The target is a bacterial protein annotated as a pathogenicity locus, possibly a single domain of it. Its site spans several helices and loops, where two neighboring tryptophans and a cysteine lie among charged side chains and exposed backbone.

Target sequence: MKTPKLDLEDSEKYLLKKAGITLPEITSYAPDELCIILKTTEQRAREINALVNFQNIPSIGPKFARDLIALGYYSLNQLKDKNGAELFDAHQQFIGTKTDPCVEDQFRLVVYYANNPGSNKQWWDFTSERKAYRGGSS

The starting design, an 86-residue minibinder: MLSDEIRRRLRYMLSNMAGNLDDEEMNEAIDEALEEFGVSDADLEDEDVYERLIILLYKAAAEVGDLDDKEEFKEALEMALEALLR

Predicted starting complex, target first:
């Protein structure tokens, strides 16, 4: 399991170290537990919990995890009934610029993972599906 | 010399591997690695080449580990570029 990349403040790093909690172990704590441990707001604790949990998905990193949060998604449960292509379109509308098509593959992966926990699929396993859907074999 | 669009796409995809580097550090590493290996805008405007590079970068990042600084990030770039040109 890779170490999640978080934008922790120095105080948050100190409190985790003091509690003996490694960054990967954050997945073991609910947002309300993190709020107490880190002496932070509920919103910040939700964000940290989401960042760690999304980055447990193979090939998913911190930038994409933050983009999920910006769209209002904090858990895999919220993604189970979503469509990856629609999420990508919403993402592009939200940021207002054309985005790398491979990012759609990441949306497709996280929806798949939400419905198939423990999957070892990578985002590039969804590239053929994306190209077929968008009509672009050529 | 990379177009602005390709540079933005690369930075986004690479931010998933190097979450603590700022845009300036990433641009420097990208420019240095591409120059070292002679990879140009024309090479990366081929979507198949671009996509292969990105996949190789994700695989290289897994081998290098936590990409906490510019030098580790550049190491992953160099591994991916070496594999691309093979």
């Amino acid at each position: 399991m890779k170490t999640p990349k978080l934008d922790l403040e120095d105080s948050e790093k100190y409190l985790l170290k003091k509690a003996g909690i490694t960054l990967p172990e954050i997945t073991s704590y609910a947002p309300d537990e993190l709020c107490i441990i880190l002496k932070t707001t509920e919103q910040r604790a939700r964000e940290i919990n989401a960042l760690v949990n999304f980055q447990n998905i193979p090939s998913i990193g911190p930038k994409f995890a933050r983009d999920l949060i910006a769209l209002g998604y904090y858990s895999l449960n919220q993604l189970k009934d979503k469509n990856g292509a629609e999420l990508f379109d919403a993402h592009q509308q939200f940021i207002g610029t054309k985005t790398d098509p491979c990012v759609e593959d990441q949306f497709r992966l996280v929806v798949y993972y939400a419905n198939n926990p423990g999957s070892n699929k990578q985002w590039w396993d969804f590239t053929s599906e994306r190209k077929a859907y968008r009509g672009g074999s050529s | 010399m990379l177009s602005d669009e390709i540079r933005r796409r690369l930075r986004y995809m690479l931010s998933n591997m190097a979450g603590n580097l700022d845009d300036e550090e990433m641009n420097e590493a990208i420019d240095e690695a591409l120059e070292e290996f002679g990879v140009s805008d024309a090479d990366l405007e081929d979507e198949d080449v671009y996509e292969r590079l990105i996949i190789l970068l994700y695989k290289a990042a897994a081998e290098v580990g936590d990409l906490d600084d510019k030098e580790e990030f550049k190491e992953a770039l160099e591994m991916a570029l070496e594999a691309l040109l093979r």

All structures and outcomes here are computed predictions, untested by experiment.

The first mutant is I54V, in binder helix 4, where Ile54 rests against target Trp123. Predicted affinity shows no real departure from the starting design. Valine reaches the same tryptophan, suggesting that the extra methyl group matters little. The starting design remains the working design.

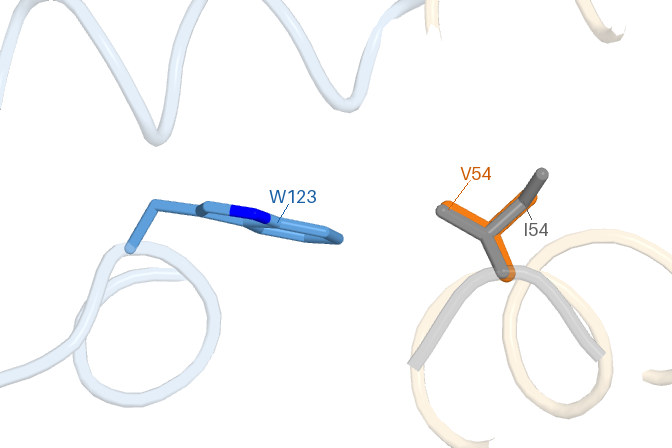
I54V beside target Trp123, with the old side chain gray, the new one orange and the target's residues blue. In every panel, a dashed line is a polar contact in that particular model; the text goes by what most predictions agree on, which may be fewer bonds.

M17F+L77I changes loop residue Met17, which grazes target Lys5, and Leu77 in helix 5, which has no steady target contact. The predicted effect is stronger binding. Neither new side chain adds a contact, and binder Asp68 loses its salt bridge to target Lys5, so the contacts do not explain the gain. Both substitutions enter the working design.

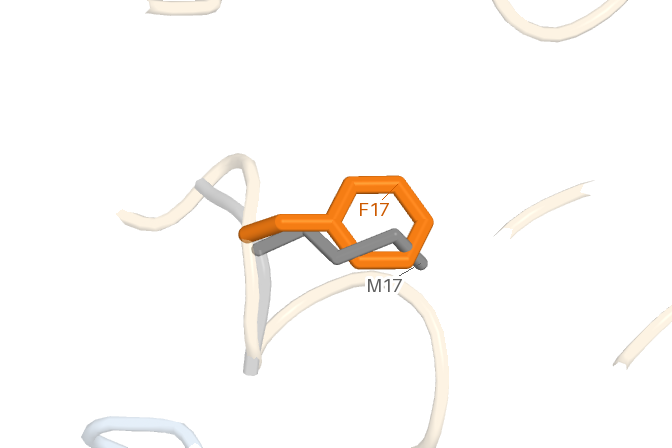
M17F, with no target residue near enough to draw.

E51F+K59F alters helix 4, where Glu51 touches target Cys102 and pairs with Arg130 and Lys131, while Lys59 brushes target Trp124. This mutant is predicted to bind more weakly than the working design. Phe51 meets target Cys102, Trp123, Trp124 and Thr127, but that packing may not repay the lost salt bridges. The pair is dropped.

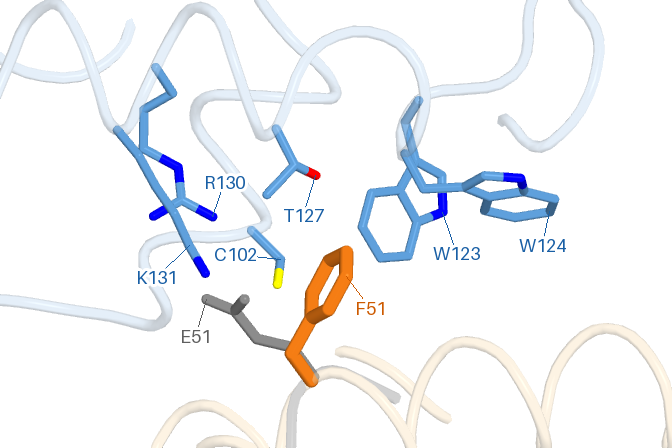
E51F among target Cys102, Trp123, Trp124, Thr127, Arg130 and Lys131.

S15N+F17N replaces two loop residues, Ser15 against target Lys63 and Phe17 at the edge of target Lys5. Predicted affinity declines sharply. The asparagines make much the same contacts, leaving the loss unexplained, though the loop's own shape may be affected.

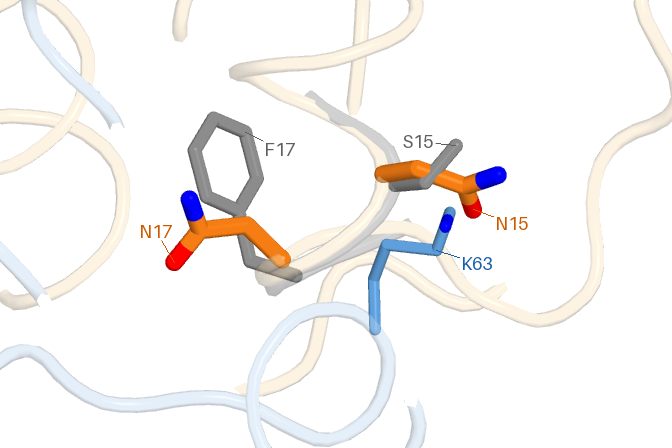
S15N+F17N with target Lys63.

F17Y+Y50A changes the same lightly engaged Phe17 along with Tyr50 in helix 4, which lies against target Asp100 and hydrogen-bonds to it. Binding is expected to become far weaker. The mutant cannot be placed reliably on the target. Losing the ring and hydroxyl of Tyr50 is a plausible cause, although F17Y may contribute.

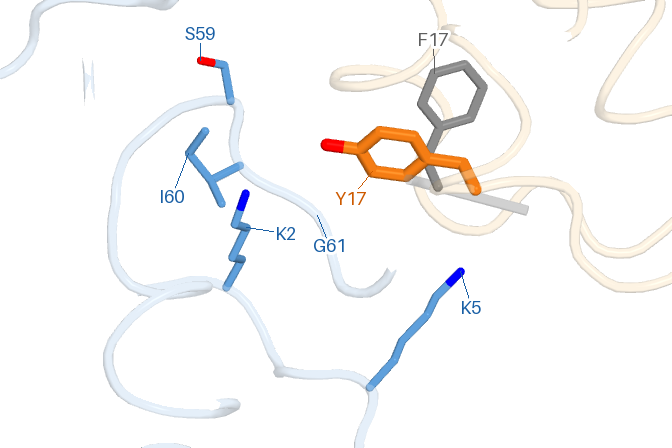
F17Y near target Lys2, Lys5, Ser59, Ile60 and Gly61.

M26F lies in helix 2, where Met26 makes no lasting contact with the target. The mutant is predicted to bind tighter and becomes the working design. Phe26 also stays off the target, so it may act through the binder's internal packing. Elsewhere, binder Tyr12 trades packing against target Asp67 for a hydrogen bond to target His91, and binder Ile55 reaches target Trp123.

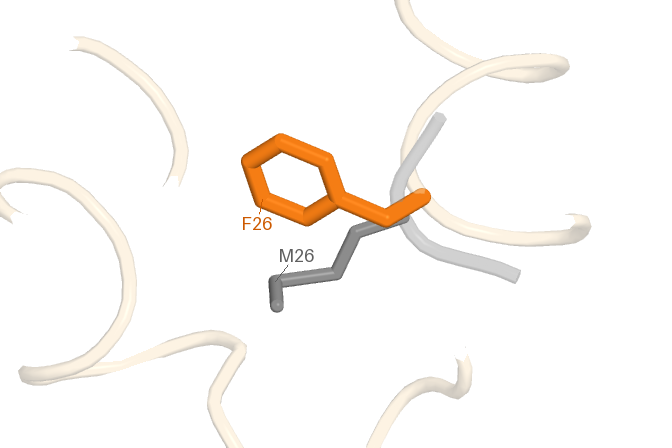
M26F, with no target residue within drawing range.

In N16K+E51R, loop residue Asn16 starts out hydrogen-bonded to the backbone of target Gly61, Lys63 and Phe64, while Glu51 bridges to target Arg130 and Lys131. Predicted affinity improves, and both substitutions are kept. Lys16 bonds to the backbone of target Gln55 and Ile60, lies along target Ser59 to Gly61, and makes a backbone hydrogen bond with target Lys5. Arg51 rests on target Cys102, Trp123 and Thr127, bonding to that threonine and the backbone of target Trp124. Long side chains tipped with hydrogen-bond donors seem to supply both packing and polar contacts, though their shares of the gain are unknown.

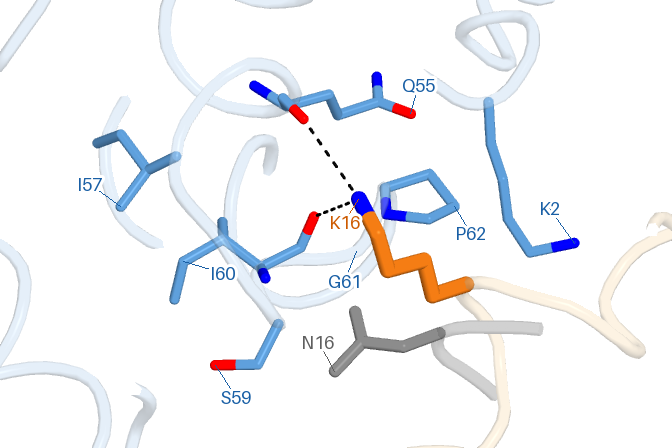
N16K beside target Gln55, Ser59, Ile60 and Gly61.

M13S+I55F changes Met13 in helix 1, nestled among target Asp100, Cys102, Gln106 and Trp123, and Ile55 in helix 4, which touches target Trp124. The expected effect is much weaker binding. No dependable bound arrangement emerges. Serine may leave a hollow, phenylalanine may crowd the tryptophan, or both.

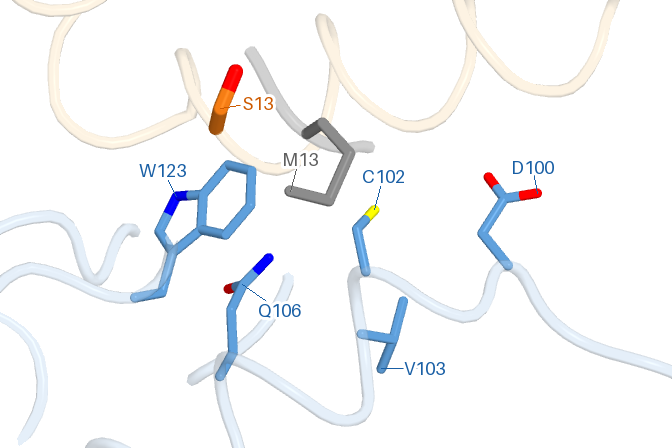
M13S among target Asp100, Cys102, Val103, Gln106 and Trp123.

Y50F removes only the hydroxyl through which Tyr50 bonds to target Asp100. Against the working design, the mutant is predicted to bind more weakly. Phe50 hardly reaches the aspartate, and binder Met13 and Tyr58 lose some packing, although binder Glu47 gains a salt bridge to target Arg130. The hydroxyl probably helps seat this part of the interface.

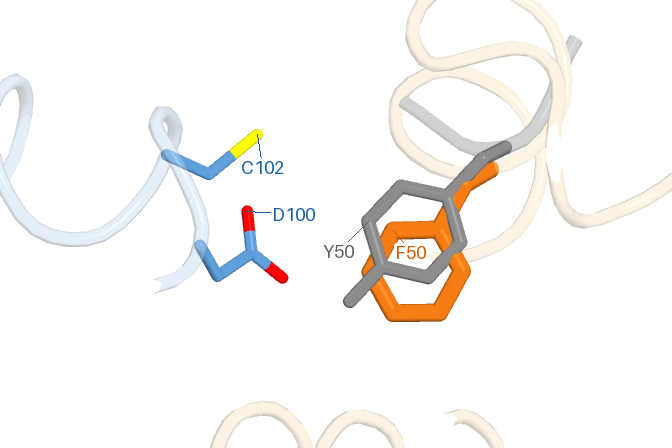
Y50F beside target Asp100 and Cys102.

M13F+I55M again changes Met13, between target Asp100 and Trp123, and Ile55, against target Trp124. Predicted affinity falls steeply. Phe13 adds contact with target Val103 and Met55 keeps the contact with Trp124, but binder Arg51 loses its hydrogen bonds and binder Tyr58 leaves target Trp123. The new shapes may displace helix 4, so extra local contact need not mean a better fit.

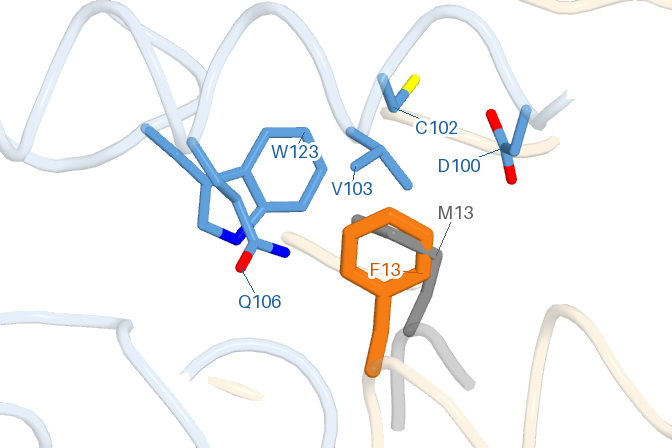
M13F among target Asp100, Cys102, Val103, Gln106 and Trp123.

I54V+Y58R alters helix 4, where Ile54 touches target Trp123 and Tyr58 covers target Ser59, Trp123 and Trp124. Binding is expected to get far weaker. The complex has no reliable geometry. Since I54V alone changes little in the starting design, Y58R is the likelier cause, perhaps because arginine cannot replace an aromatic ring against the tryptophans.

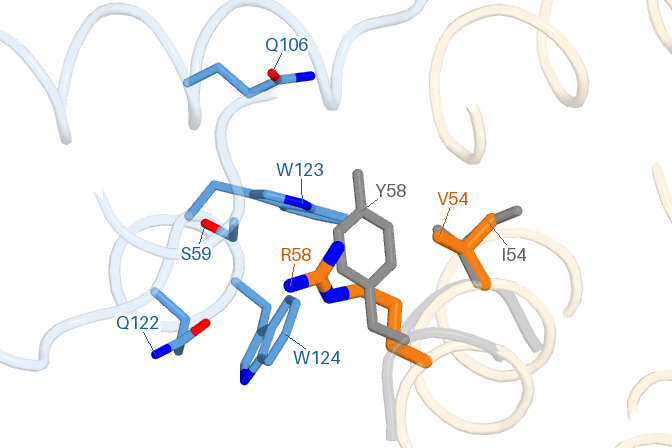
I54V+Y58R near target Ser59, Trp123 and Trp124.

Y50F+R51E changes Tyr50, bonded to target Asp100, and Arg51, bonded to target Trp124 and Thr127. This mutant is predicted to bind much more weakly than the working design. Phe50 only skims the aspartate. Glu51 regains target Lys131 but lacks arginine's hydrogen bonds and sits near the like charge of target Asp105. The loss exceeds that from Y50F alone, suggesting that Arg51 contributes in its own right.

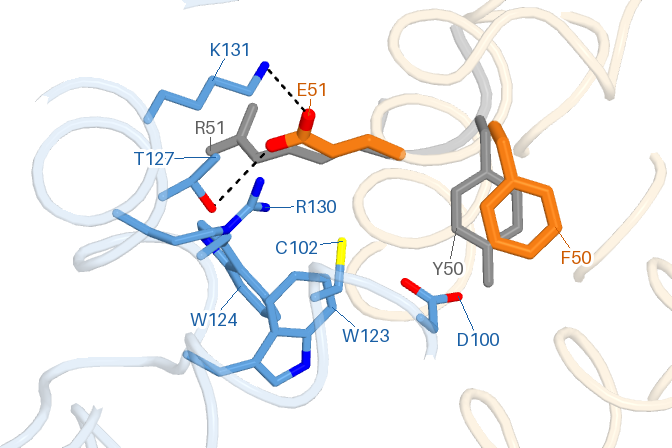
Y50F+R51E with target Asp100, Cys102, Trp124, Thr127 and Lys131.

D48P+R51Y replaces Asp48 in helix 4, salt-bridged to target Lys131, and Arg51, with its bonds to target Trp124 and Thr127. Predicted affinity declines. Pro48 makes no steady contact, while Tyr51 keeps the packing and the threonine bond but misses the tryptophan's backbone. Either lost polar contact could matter, as could proline's constraint on the helix.

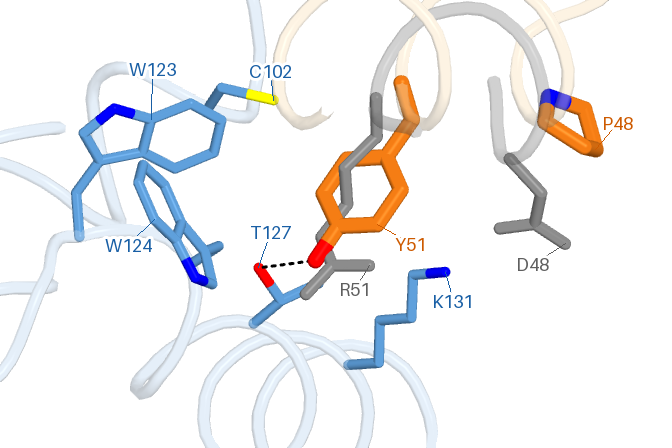
D48P+R51Y with target Cys102, Trp123, Trp124, Thr127 and Lys131.

Y12R+K16N changes Tyr12 in helix 1, which lies against target Lys63, Phe64 and Val103 and bonds to Asp67, together with Lys16, which holds the target backbone at Gln55 and Ile60. The computed effect is weaker binding. Arg12 pairs with target Asp67 and bonds to His91, but leaves Phe64 and approaches the positive Lys63. Asn16 loses the bonds to target Gln55 and Ile60. Repulsion and shorter reach may both play a part.

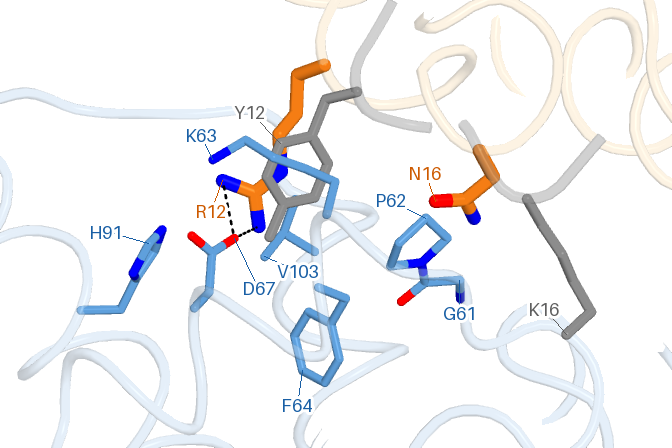
Y12R+K16N near target Gly61, Lys63, Phe64, Asp67 and His91.

R9N+I55F changes Arg9 in helix 1, salt-bridged to target Asp100, and Ile55, beside target Trp124. The mutant is predicted to bind far more weakly. Its placement is uncertain. Neutral asparagine cannot keep the salt bridge, but I55F also appears in an earlier large loss, so neither can be singled out.

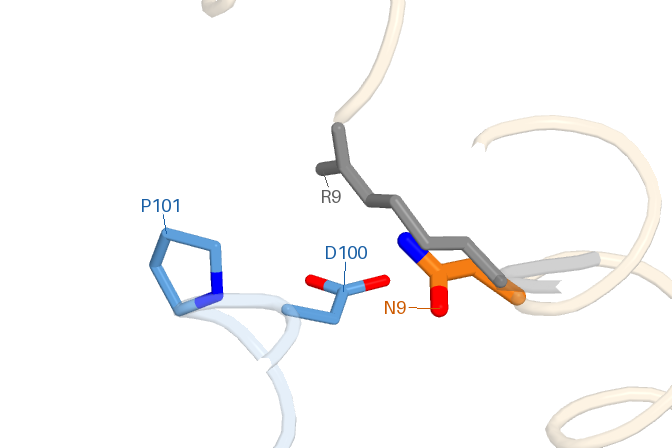
R9N near target Asp100 and Pro101, with the mutant overlaid on the working design's pose.

R9Y+M13Y replaces Arg9, paired with target Asp100, and Met13, which touches that aspartate and target Cys102, Gln106 and Trp123. Predicted affinity drops greatly. No trustworthy complex results. The two rings may overcrowd this patch while also removing a complementary charge.

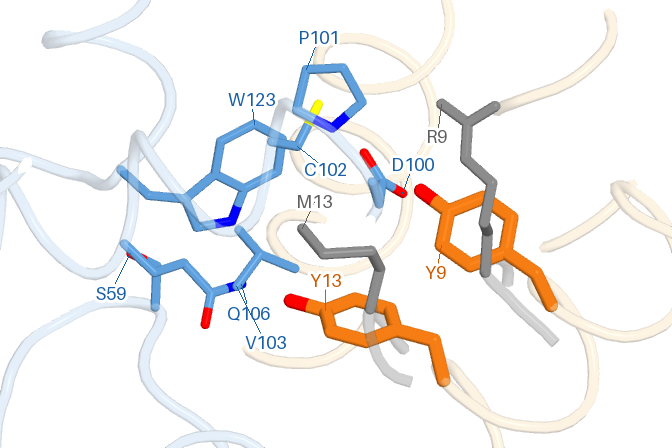
R9Y+M13Y overlaid on the working design's pose, near target Asp100, Cys102, Gln106 and Trp123.

Y12R+Y58F changes Tyr12, bonded to target Asp67, and Tyr58, against target Ser59 and both tryptophans. Binding is expected to become much weaker. With no reliable bound structure, the cause stays open: it could be the new charge at position 12, the missing hydroxyl at 58, or both.

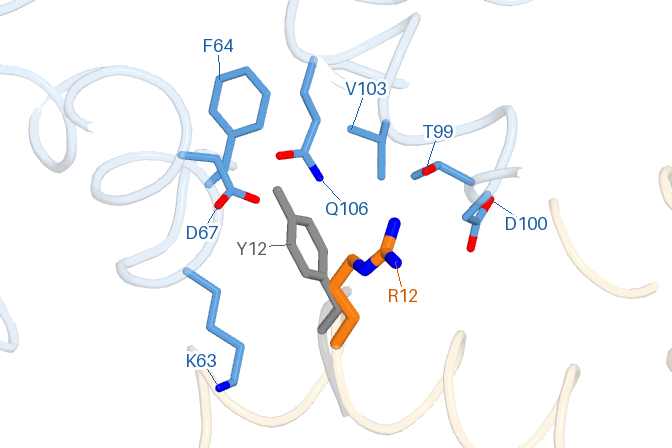
Y12R overlaid on the working design's pose, near target Lys63, Phe64, Asp67 and Val103.

The best design overall carries N16K+M17F+M26F+E51R+L77I. It is predicted to bind far better than the start, and its interface is modelled with confidence.

Final sequence: MLSDEIRRRLRYMLSKFAGNLDDEEFNEAIDEALEEFGVSDADLEDEDVYRRLIILLYKAAAEVGDLDDKEEFKEAIEMALEALLR

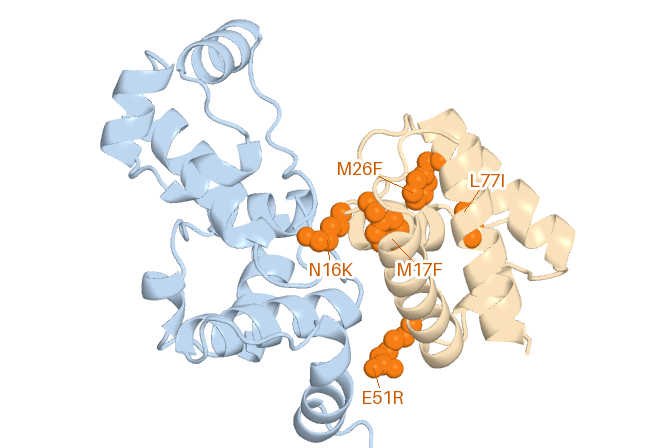
The final complex, with the target pale blue, the binder pale orange and the side chains that differ from the start as orange spheres.

The predictions favor a binder that engages this target through helices 1 and 4 and the loop after helix 1. Target Asp100 is best met by a positive Arg9 and the hydroxyl of Tyr50, with flexible Met13 fitting alongside. Binder Tyr12 offers a ring to target Lys63, Phe64 and Val103 and a hydrogen bond to Asp67. The target's tryptophans suit aliphatic side chains at binder positions 54 and 55 and tyrosine at 58. Long hydrogen-bond donors, binder Lys16 and Arg51, reach exposed target backbone. Away from the main contacts, the predictions also favor binder Phe26 and the pairing of Phe17 with Ile77.

They disfavor removing the hydroxyl at binder position 50 or returning 51 to an acid. On the less certain evidence of paired substitutions, they also argue against serine or an aromatic ring at 13, phenylalanine at 55, arginine at 12 or 58, asparagines at 15 and 17, and losing the charge at 9.